# Tuning a minibinder against endoribonuclease YbeY

Target, YbeY from Chloroflexota (possibly a single domain of the protein): MIERTIDDGRWTVIQRQDLDLPIHFQVDSAFAARVQRARLARSARRTLRAEKSRGDVTIVVTTDAKIRRLNKKFHATDAATDVLAFPSRTLGDHKGRPYVGDIIISYDTARKNARRAGWQIANELDLLVVHGILHLLGYADTSPRQRARMWQRQEKILQKRIRTMDGRRKTIYERR

Starting binder, 63 residues: MIEISIWDPRDLEAALAYADRWKADNPDSDDALVLLYHRPDGTVEEFDLYDVDIDALRRRVRQ

Folding the sequences together gives this model.
Amino acid sequence: MIERTIDDGRWTVIQRQDLDLPIHFQVDSAFAARVQRARLARSARRTLRAEKSRGDVTIVVTTDAKIRRLNKKFHATDAATDVLAFPSRTLGDHKGRPYVGDIIISYDTARKNARRAGWQIANELDLLVVHGILHLLGYADTSPRQRARMWQRQEKILQKRIRTMDGRRKTIYERR
Amino acid sequence: MIEISIWDPRDLEAALAYADRWKADNPDSDDALVLLYHRPDGTVEEFDLYDVDIDALRRRVRQ
Repeated sequence: MIERTIDDGRWTVIQRQDLDLPIHFQVDSAFAARVQRARLARSARRTLRAEKSRGDVTIVVTTDAKIRRLNKKFHATDAATDVLAFPSRTLGDHKGRPYVGDIIISYDTARKNARRAGWQIANELDLLVVHGILHLLGYADTSPRQRARMWQRQEKILQKRIRTMDGRRKTIYERR
Repeated sequence: MIEISIWDPRDLEAALAYADRWKADNPDSDDALVLLYHRPDGTVEEFDLYDVDIDALRRRVRQ
């Protein structure tokens, strides 16, 4: 932790390195230039901080084809899924820190969802990261009550109102 | 995480200038960059300096 006092102590700057655990990325080369890794890492850390979690996360950004194969293999459905969450069962190579899990995002589906929601792809990717991490931390969205709890949490973390017309697939963005 | 705390609205522009210089010096950083405005009533308002309308922020702090 590094703290600095500025302008005779009128205001301060604090750098908290122990709160900024690494976020690991695997981004398909087709999207490498279009994915803002630093932004998504910030969204992931914001979510972990809000939920008081200290574990590592891997964010994978891939194609519809690849995520569809994973969805079929592990969830026995071919549903249109924009994000998959795989909680960790074992401690990885993260030096004894808990490994929370993997989040797999389809860039292609995210782009379509962003267009339907009327906001930028970067906003949609932020939402998918938040959503995926909440799933890794045990939130569910299979019942109306679970879905409402999860949506409330997502809106608080994003500091944005998120409206939907058919579940989580359409977001109406209102600035705060 | 970089946490910038101000208590007086008159320090806002200096804090924002610090944040802009930090971004310019650290273009590849994935650290969060947050302004905390500590209001006189003891409440704290938080602004994400990577995803904020700066004019709206100025209006909020000067209220």

The site combines a target strand, T12 to R16, with a helical face bearing R42, R45, R46 and R49. The binder's first strand pairs with the target strand through backbone hydrogen bonds, its first helix lies against target W11, and its loops and third strand face the arginines.

All structures and outcomes here are computed, so they are forecasts of binding, not measurements. Each mutant carries replacements in the binder and is compared with the parent sequence, the best design up to that point.

## Y to L at position 18, D to Q at position 30, E to D at position 46

This triple mutant is predicted to bind worse and is not kept. In the parent, binder Y18 rests against target W11 and V13 and hydrogen-bonds to R4, while binder D30 and E46 form salt bridges with target R45 and R49, respectively. The mutant removes a ring, neutralizes one acid and shortens another. It cannot be placed reliably, and no single replacement can be blamed.

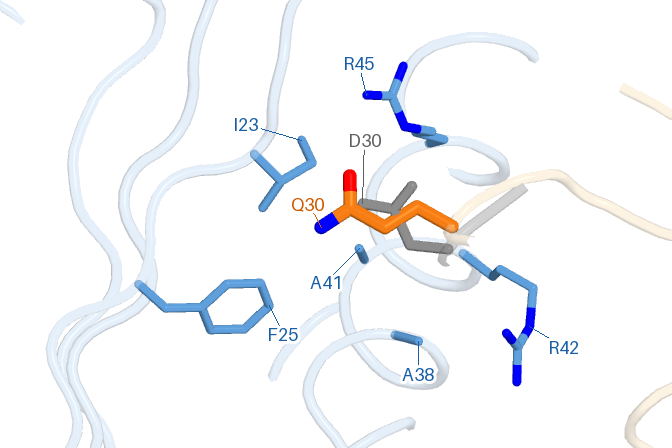
D to Q at position 30 near target A38, R42 and R45, with the old side chain in gray, the new in orange and target residues in blue. In every panel, a dashed line is a polar contact in that particular model; some don't hold up in repeat predictions, and the text doesn't count them.

## S to Q at position 29

With Q in place of S, the modelled interaction gets weaker, so S stays. Binder S29 is a loop residue that only grazes target A38 and R42. The mutant has no dependable bound structure, a result that such slight contacts do not explain.

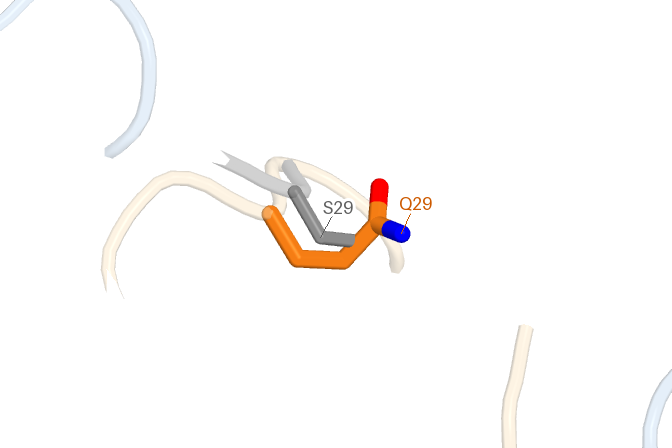
S to Q at position 29, with no target residue near enough to draw.

## D to N at position 51

Replacing D with N is predicted to be advantageous, and this mutant becomes the parent sequence. In its loop, binder D51 has a salt bridge with target K160 but also sits near the acidic target D126. The neutral amide stays against K160, and relief from repulsion may outweigh the lost charge pair. Elsewhere, binder I4 reaches target V13, and binder E46 gains a backbone hydrogen bond to target Q159.

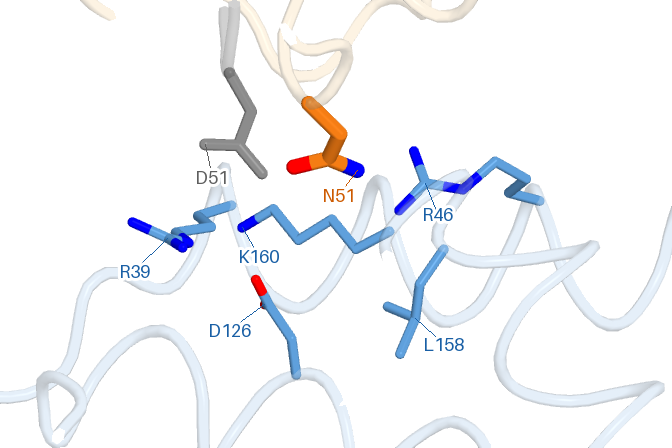
D to N at position 51, with target R46, D126, L158 and K160.

## M to T at position 1

The T mutant comes out behind in the prediction and is dropped. Both residues keep the backbone pairing with target R16. Binder T1 touches target L19 and hydrogen-bonds to D20, but gives up methionine's contact with target R49. Binder I4 also leaves target V13, and binder D48 loses a backbone hydrogen bond to target Q159. Methionine's reach may be worth more than the added polar bonds.

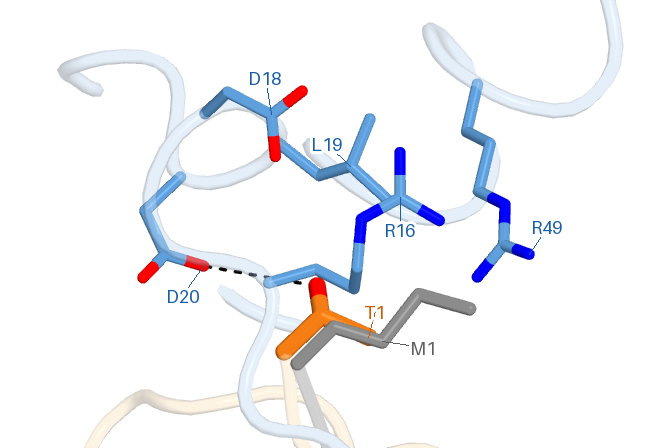
M to T at position 1, with target R16, L19, D20 and R49.

## D to F at position 31, F to I at position 47, Y to W at position 50

Predicted binding is stronger with these replacements, and all are carried forward. Binder F31 settles against target Q15 and D20, where the aspartate made little contact. Position 47 remains at the fringe of target Q159, and binder W50 lies against target R42 as the tyrosine did, an aromatic ring being a natural partner for arginine. Binder D30 also fits more closely against target R45. The credit belongs to the set as a whole.

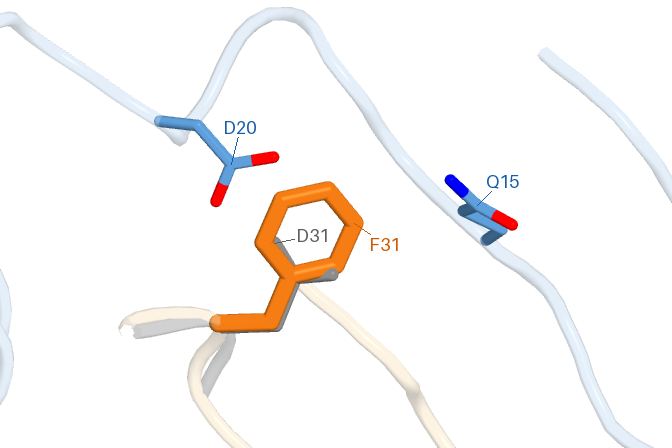
D to F at position 31, with target Q15 and D20.

## A to I at position 14

Exchanging A for I is predicted to be severely damaging, so alanine remains. Binder A14 sits in the first helix, directly against target W11. The mutant has no trustworthy placement on the target. A larger, branched side chain probably crowds the tryptophan and prevents the helix from closing around it.

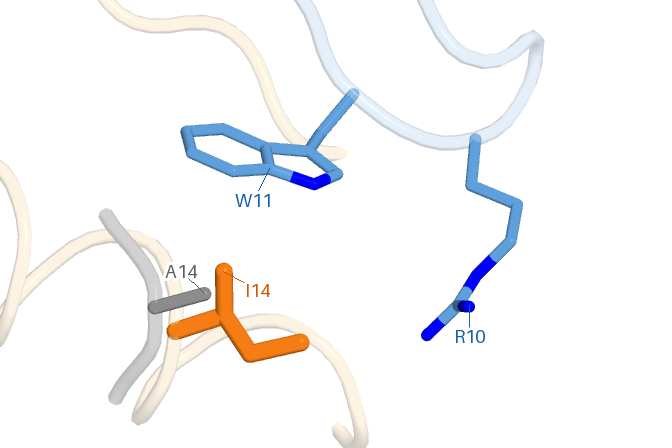
A to I at position 14, with target R10 and W11.

## Y to G at position 18

The glycine mutant falls far behind in the prediction and is discarded. In this parent, binder Y18 covers target I6, W11 and V13, a hydrophobic patch. Glycine has no side chain to offer it and also tends to destabilize helices. Either effect could explain why no well-defined complex emerges.

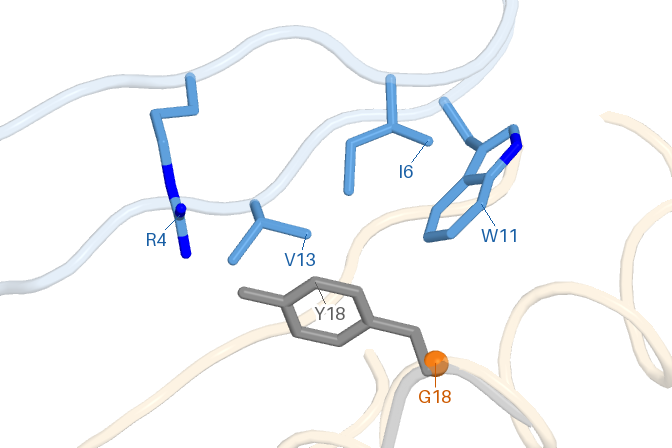
Y to G at position 18, overlaid on the parent's pose, with target R4, I6, W11 and V13.

## S to V at position 5, Y to F at position 18, W to G at position 50

Together these make the modelled interaction much weaker, and the parent stands. Binder S5 pairs through its backbone with target T12, Y18 covers the patch around target W11, and W50 meets target R42. Losing the whole tryptophan side chain is the most drastic change chemically, but the mutant's placement is uncertain, and the valine or the missing tyrosine hydroxyl could also contribute.

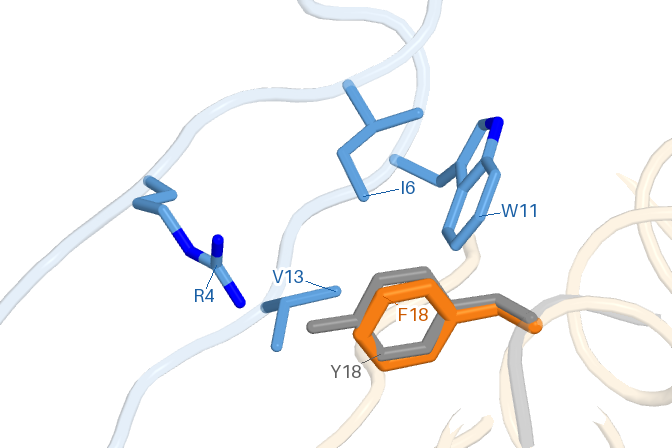
Y to F at position 18, overlaid on the parent's pose, with target R4, I6, W11 and V13.

## N to W at position 51

With W replacing N, the design is predicted to bind worse, and N is retained. Binder N51 hydrogen-bonds to target K160 in this parent. Tryptophan instead touches target S43, R46 and L158, while binder E46 and D48 lose their backbone hydrogen bonds to target Q159. Its bulk may push the neighboring strand out of place. Of the residues tried here, the small neutral amide fares best.

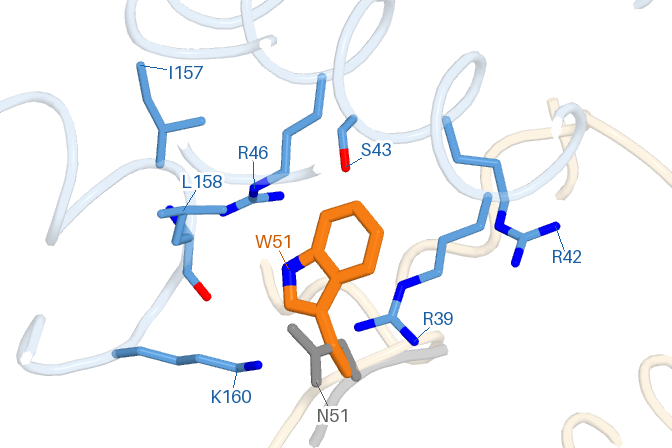
N to W at position 51, with target S43, R46, L158 and K160.

## D to N at position 8, D to Y at position 11, Y to Q at position 18

Predicted binding is far weaker for this combination, which is set aside. Binder D8 only skims target R10, but D11 forms a salt bridge with it and touches target W11. The mutant removes both acids and puts a polar amide where Y18 covered the hydrophobic patch. No reliable arrangement results, and the effects cannot be separated.

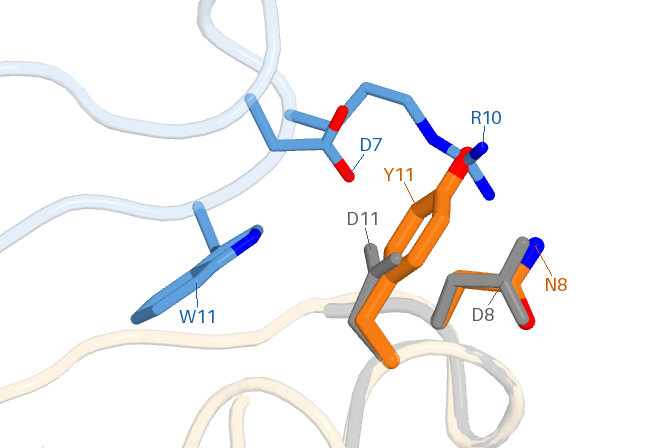
D to Y at position 11 and D to N at position 8, overlaid on the parent's pose, with target D7, R10 and W11.

## F to M at position 31

Changing F to M is predicted to be tolerated, but brings no clear gain, so F stays. Binder M31 keeps the contact with target Q15 and loses the one with D20. An aromatic ring seems unnecessary at this loop position.

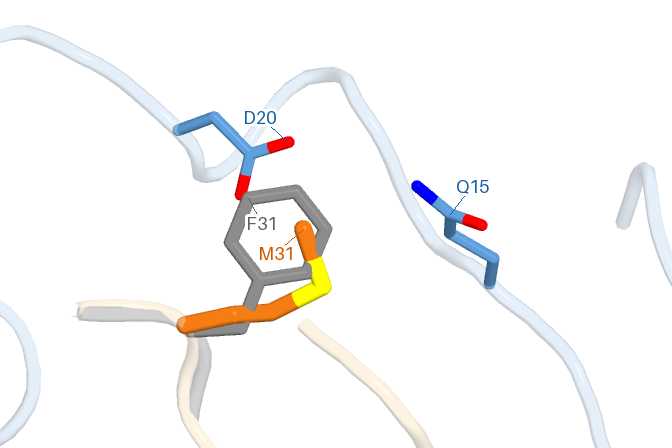
F to M at position 31, with target Q15 and D20.

## D to L at position 11

The leucine mutant comes out behind in the prediction and is not adopted. Like the aspartate, binder L11 touches target R10 and W11, but it cannot form the salt bridge to R10. Binder E3 also loses close contact with target R16. Since the local packing survives, the missing charge is the likely cause.

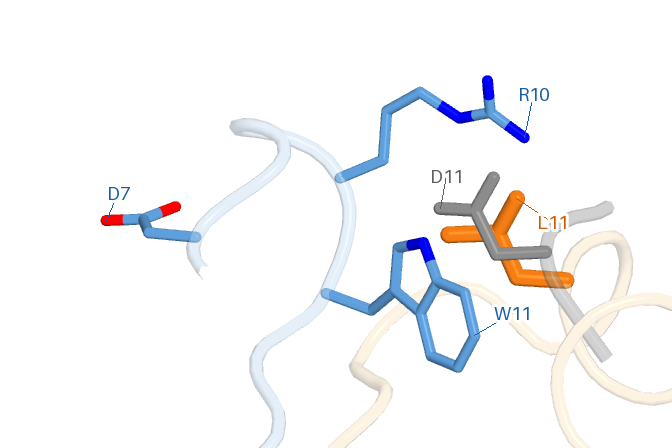
D to L at position 11, with target D7, R10 and W11.

## I to Q at position 4

With Q for I, predicted binding is about the same, and the parent is kept. Binder I4 nestles against target W11 and V13, whereas Q4 just brushes target I14 and Q15. The binder adopts a different pose, however, so this does not show that the original arrangement accepts a polar residue here.

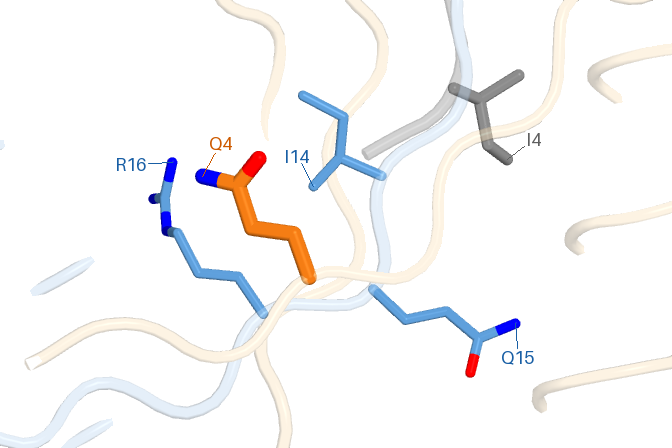
I to Q at position 4, with the parent overlaid on the mutant's pose, near target I14, Q15 and R16.

## A to E at position 32

Going from A to E makes the modelled interaction much stronger, and this mutant is the new parent sequence. Binder A32 scarcely reaches target R42 and R49. Glutamate extends from the loop to lie along target R45 and R46 and forms salt bridges with R46 and R49. Its length and negative charge appear well matched to this basic face, enough to outweigh the lost contacts of binder I4 with target V13 and binder F31 with target Q15.

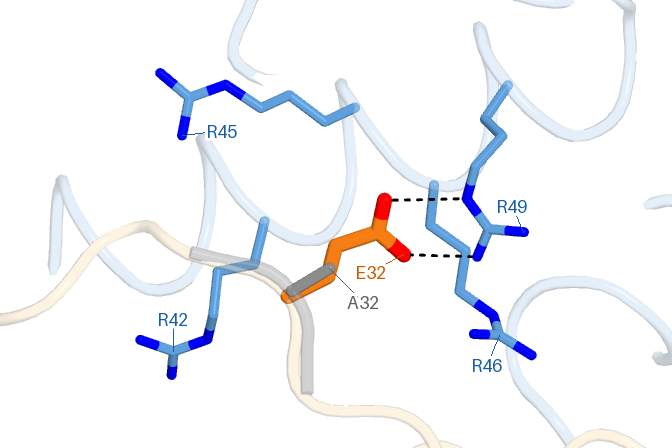
A to E at position 32, with target R42, R45, R46 and R49.

## F to D at position 31

Restoring the original D leaves predicted binding essentially level, and F is carried on. Binder F31 touches target D20, while D31 puts a like charge near it at no evident cost. With methionine also tolerated, position 31 seems permissive. Because E32 is now present, this does not settle what F31 contributed earlier.

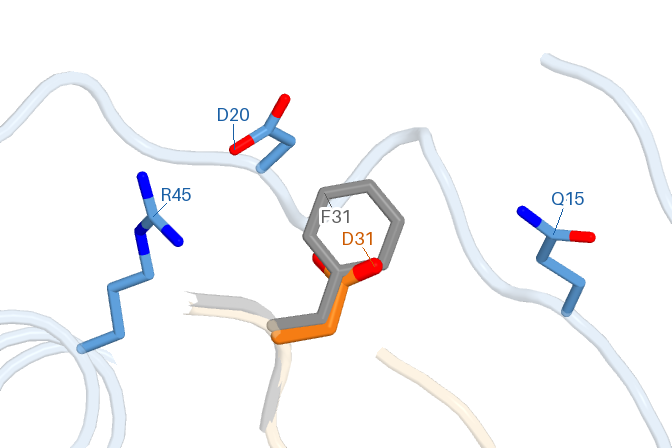
F to D at position 31, with target Q15, D20 and R45.

## E to M at position 46

The methionine mutant is predicted to bind far worse, so E remains. Binder E46, on the third strand, forms salt bridges with target R46 and R49. Methionine preserves the backbone hydrogen bond to target Q159 but cannot pair with the arginines. With similar length and no charge, it points to the carboxylate as the important feature.

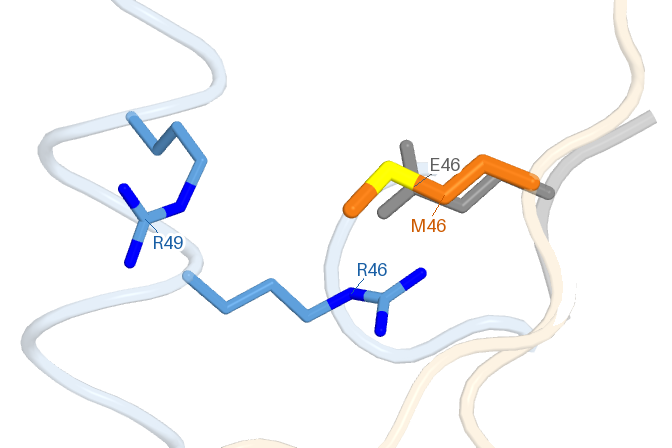
E to M at position 46, with target R46 and R49.

## D to N at position 28

Swapping D for N makes no appreciable difference to the prediction, and D stays. Either residue in this binder loop is only marginally in contact with target A38. The charge probably matters little because it has no salt-bridge partner on the target.

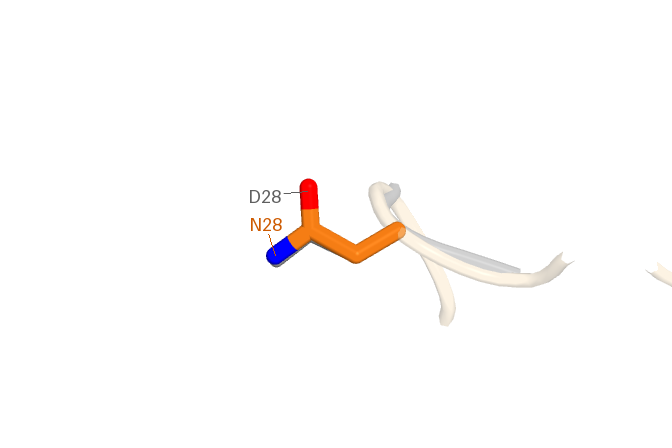
D to N at position 28, with no target residue within drawing range.

## The resulting design

The best design overall is: MIEISIWDPRDLEAALAYADRWKADNPDSDFELVLLYHRPDGTVEEIDLWNVDIDALRRRVRQ

It carries D to F at position 31, A to E at position 32, F to I at position 47, Y to W at position 50 and D to N at position 51. It is predicted to bind far better than the starting binder, and its interface is modelled with confidence.

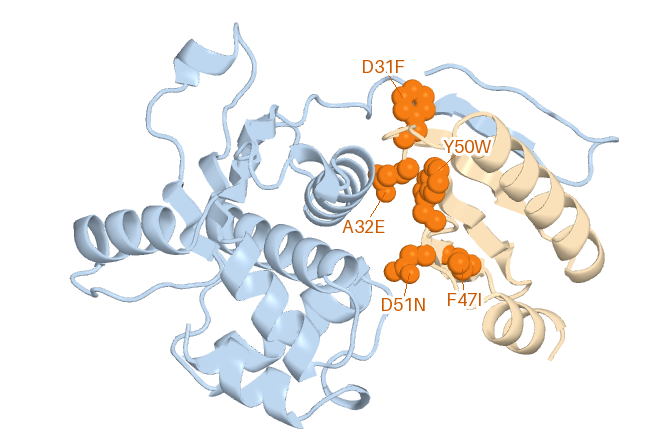
The final complex, with the target in pale blue, the binder in pale orange and side chains that differ from the start as orange spheres.

## What this target wants from a binder

The predictions favor acids placed where they can reach target arginines. Binder E32 and E46 engage target R46 and R49, and binder D11 pairs with target R10. Binder D30 meets target R45 and W50 rests on target R42, although neither was tested alone. Negative charge is not useful everywhere: it makes little difference at positions 28 and 31, and position 51, near target D126, does better with a small neutral amide.

The predictions also favor a close fit around target W11, with a small alanine at binder position 14 and tyrosine at 18. Next to these, binder positions 1, 3 and 5 pair through the backbone with the target strand, and methionine is preferred to threonine at position 1.

The changes predicted to cost binding are neutralizing position 11 or 46, stripping the side chain from 18, and adding bulk at 14, 29 or 51.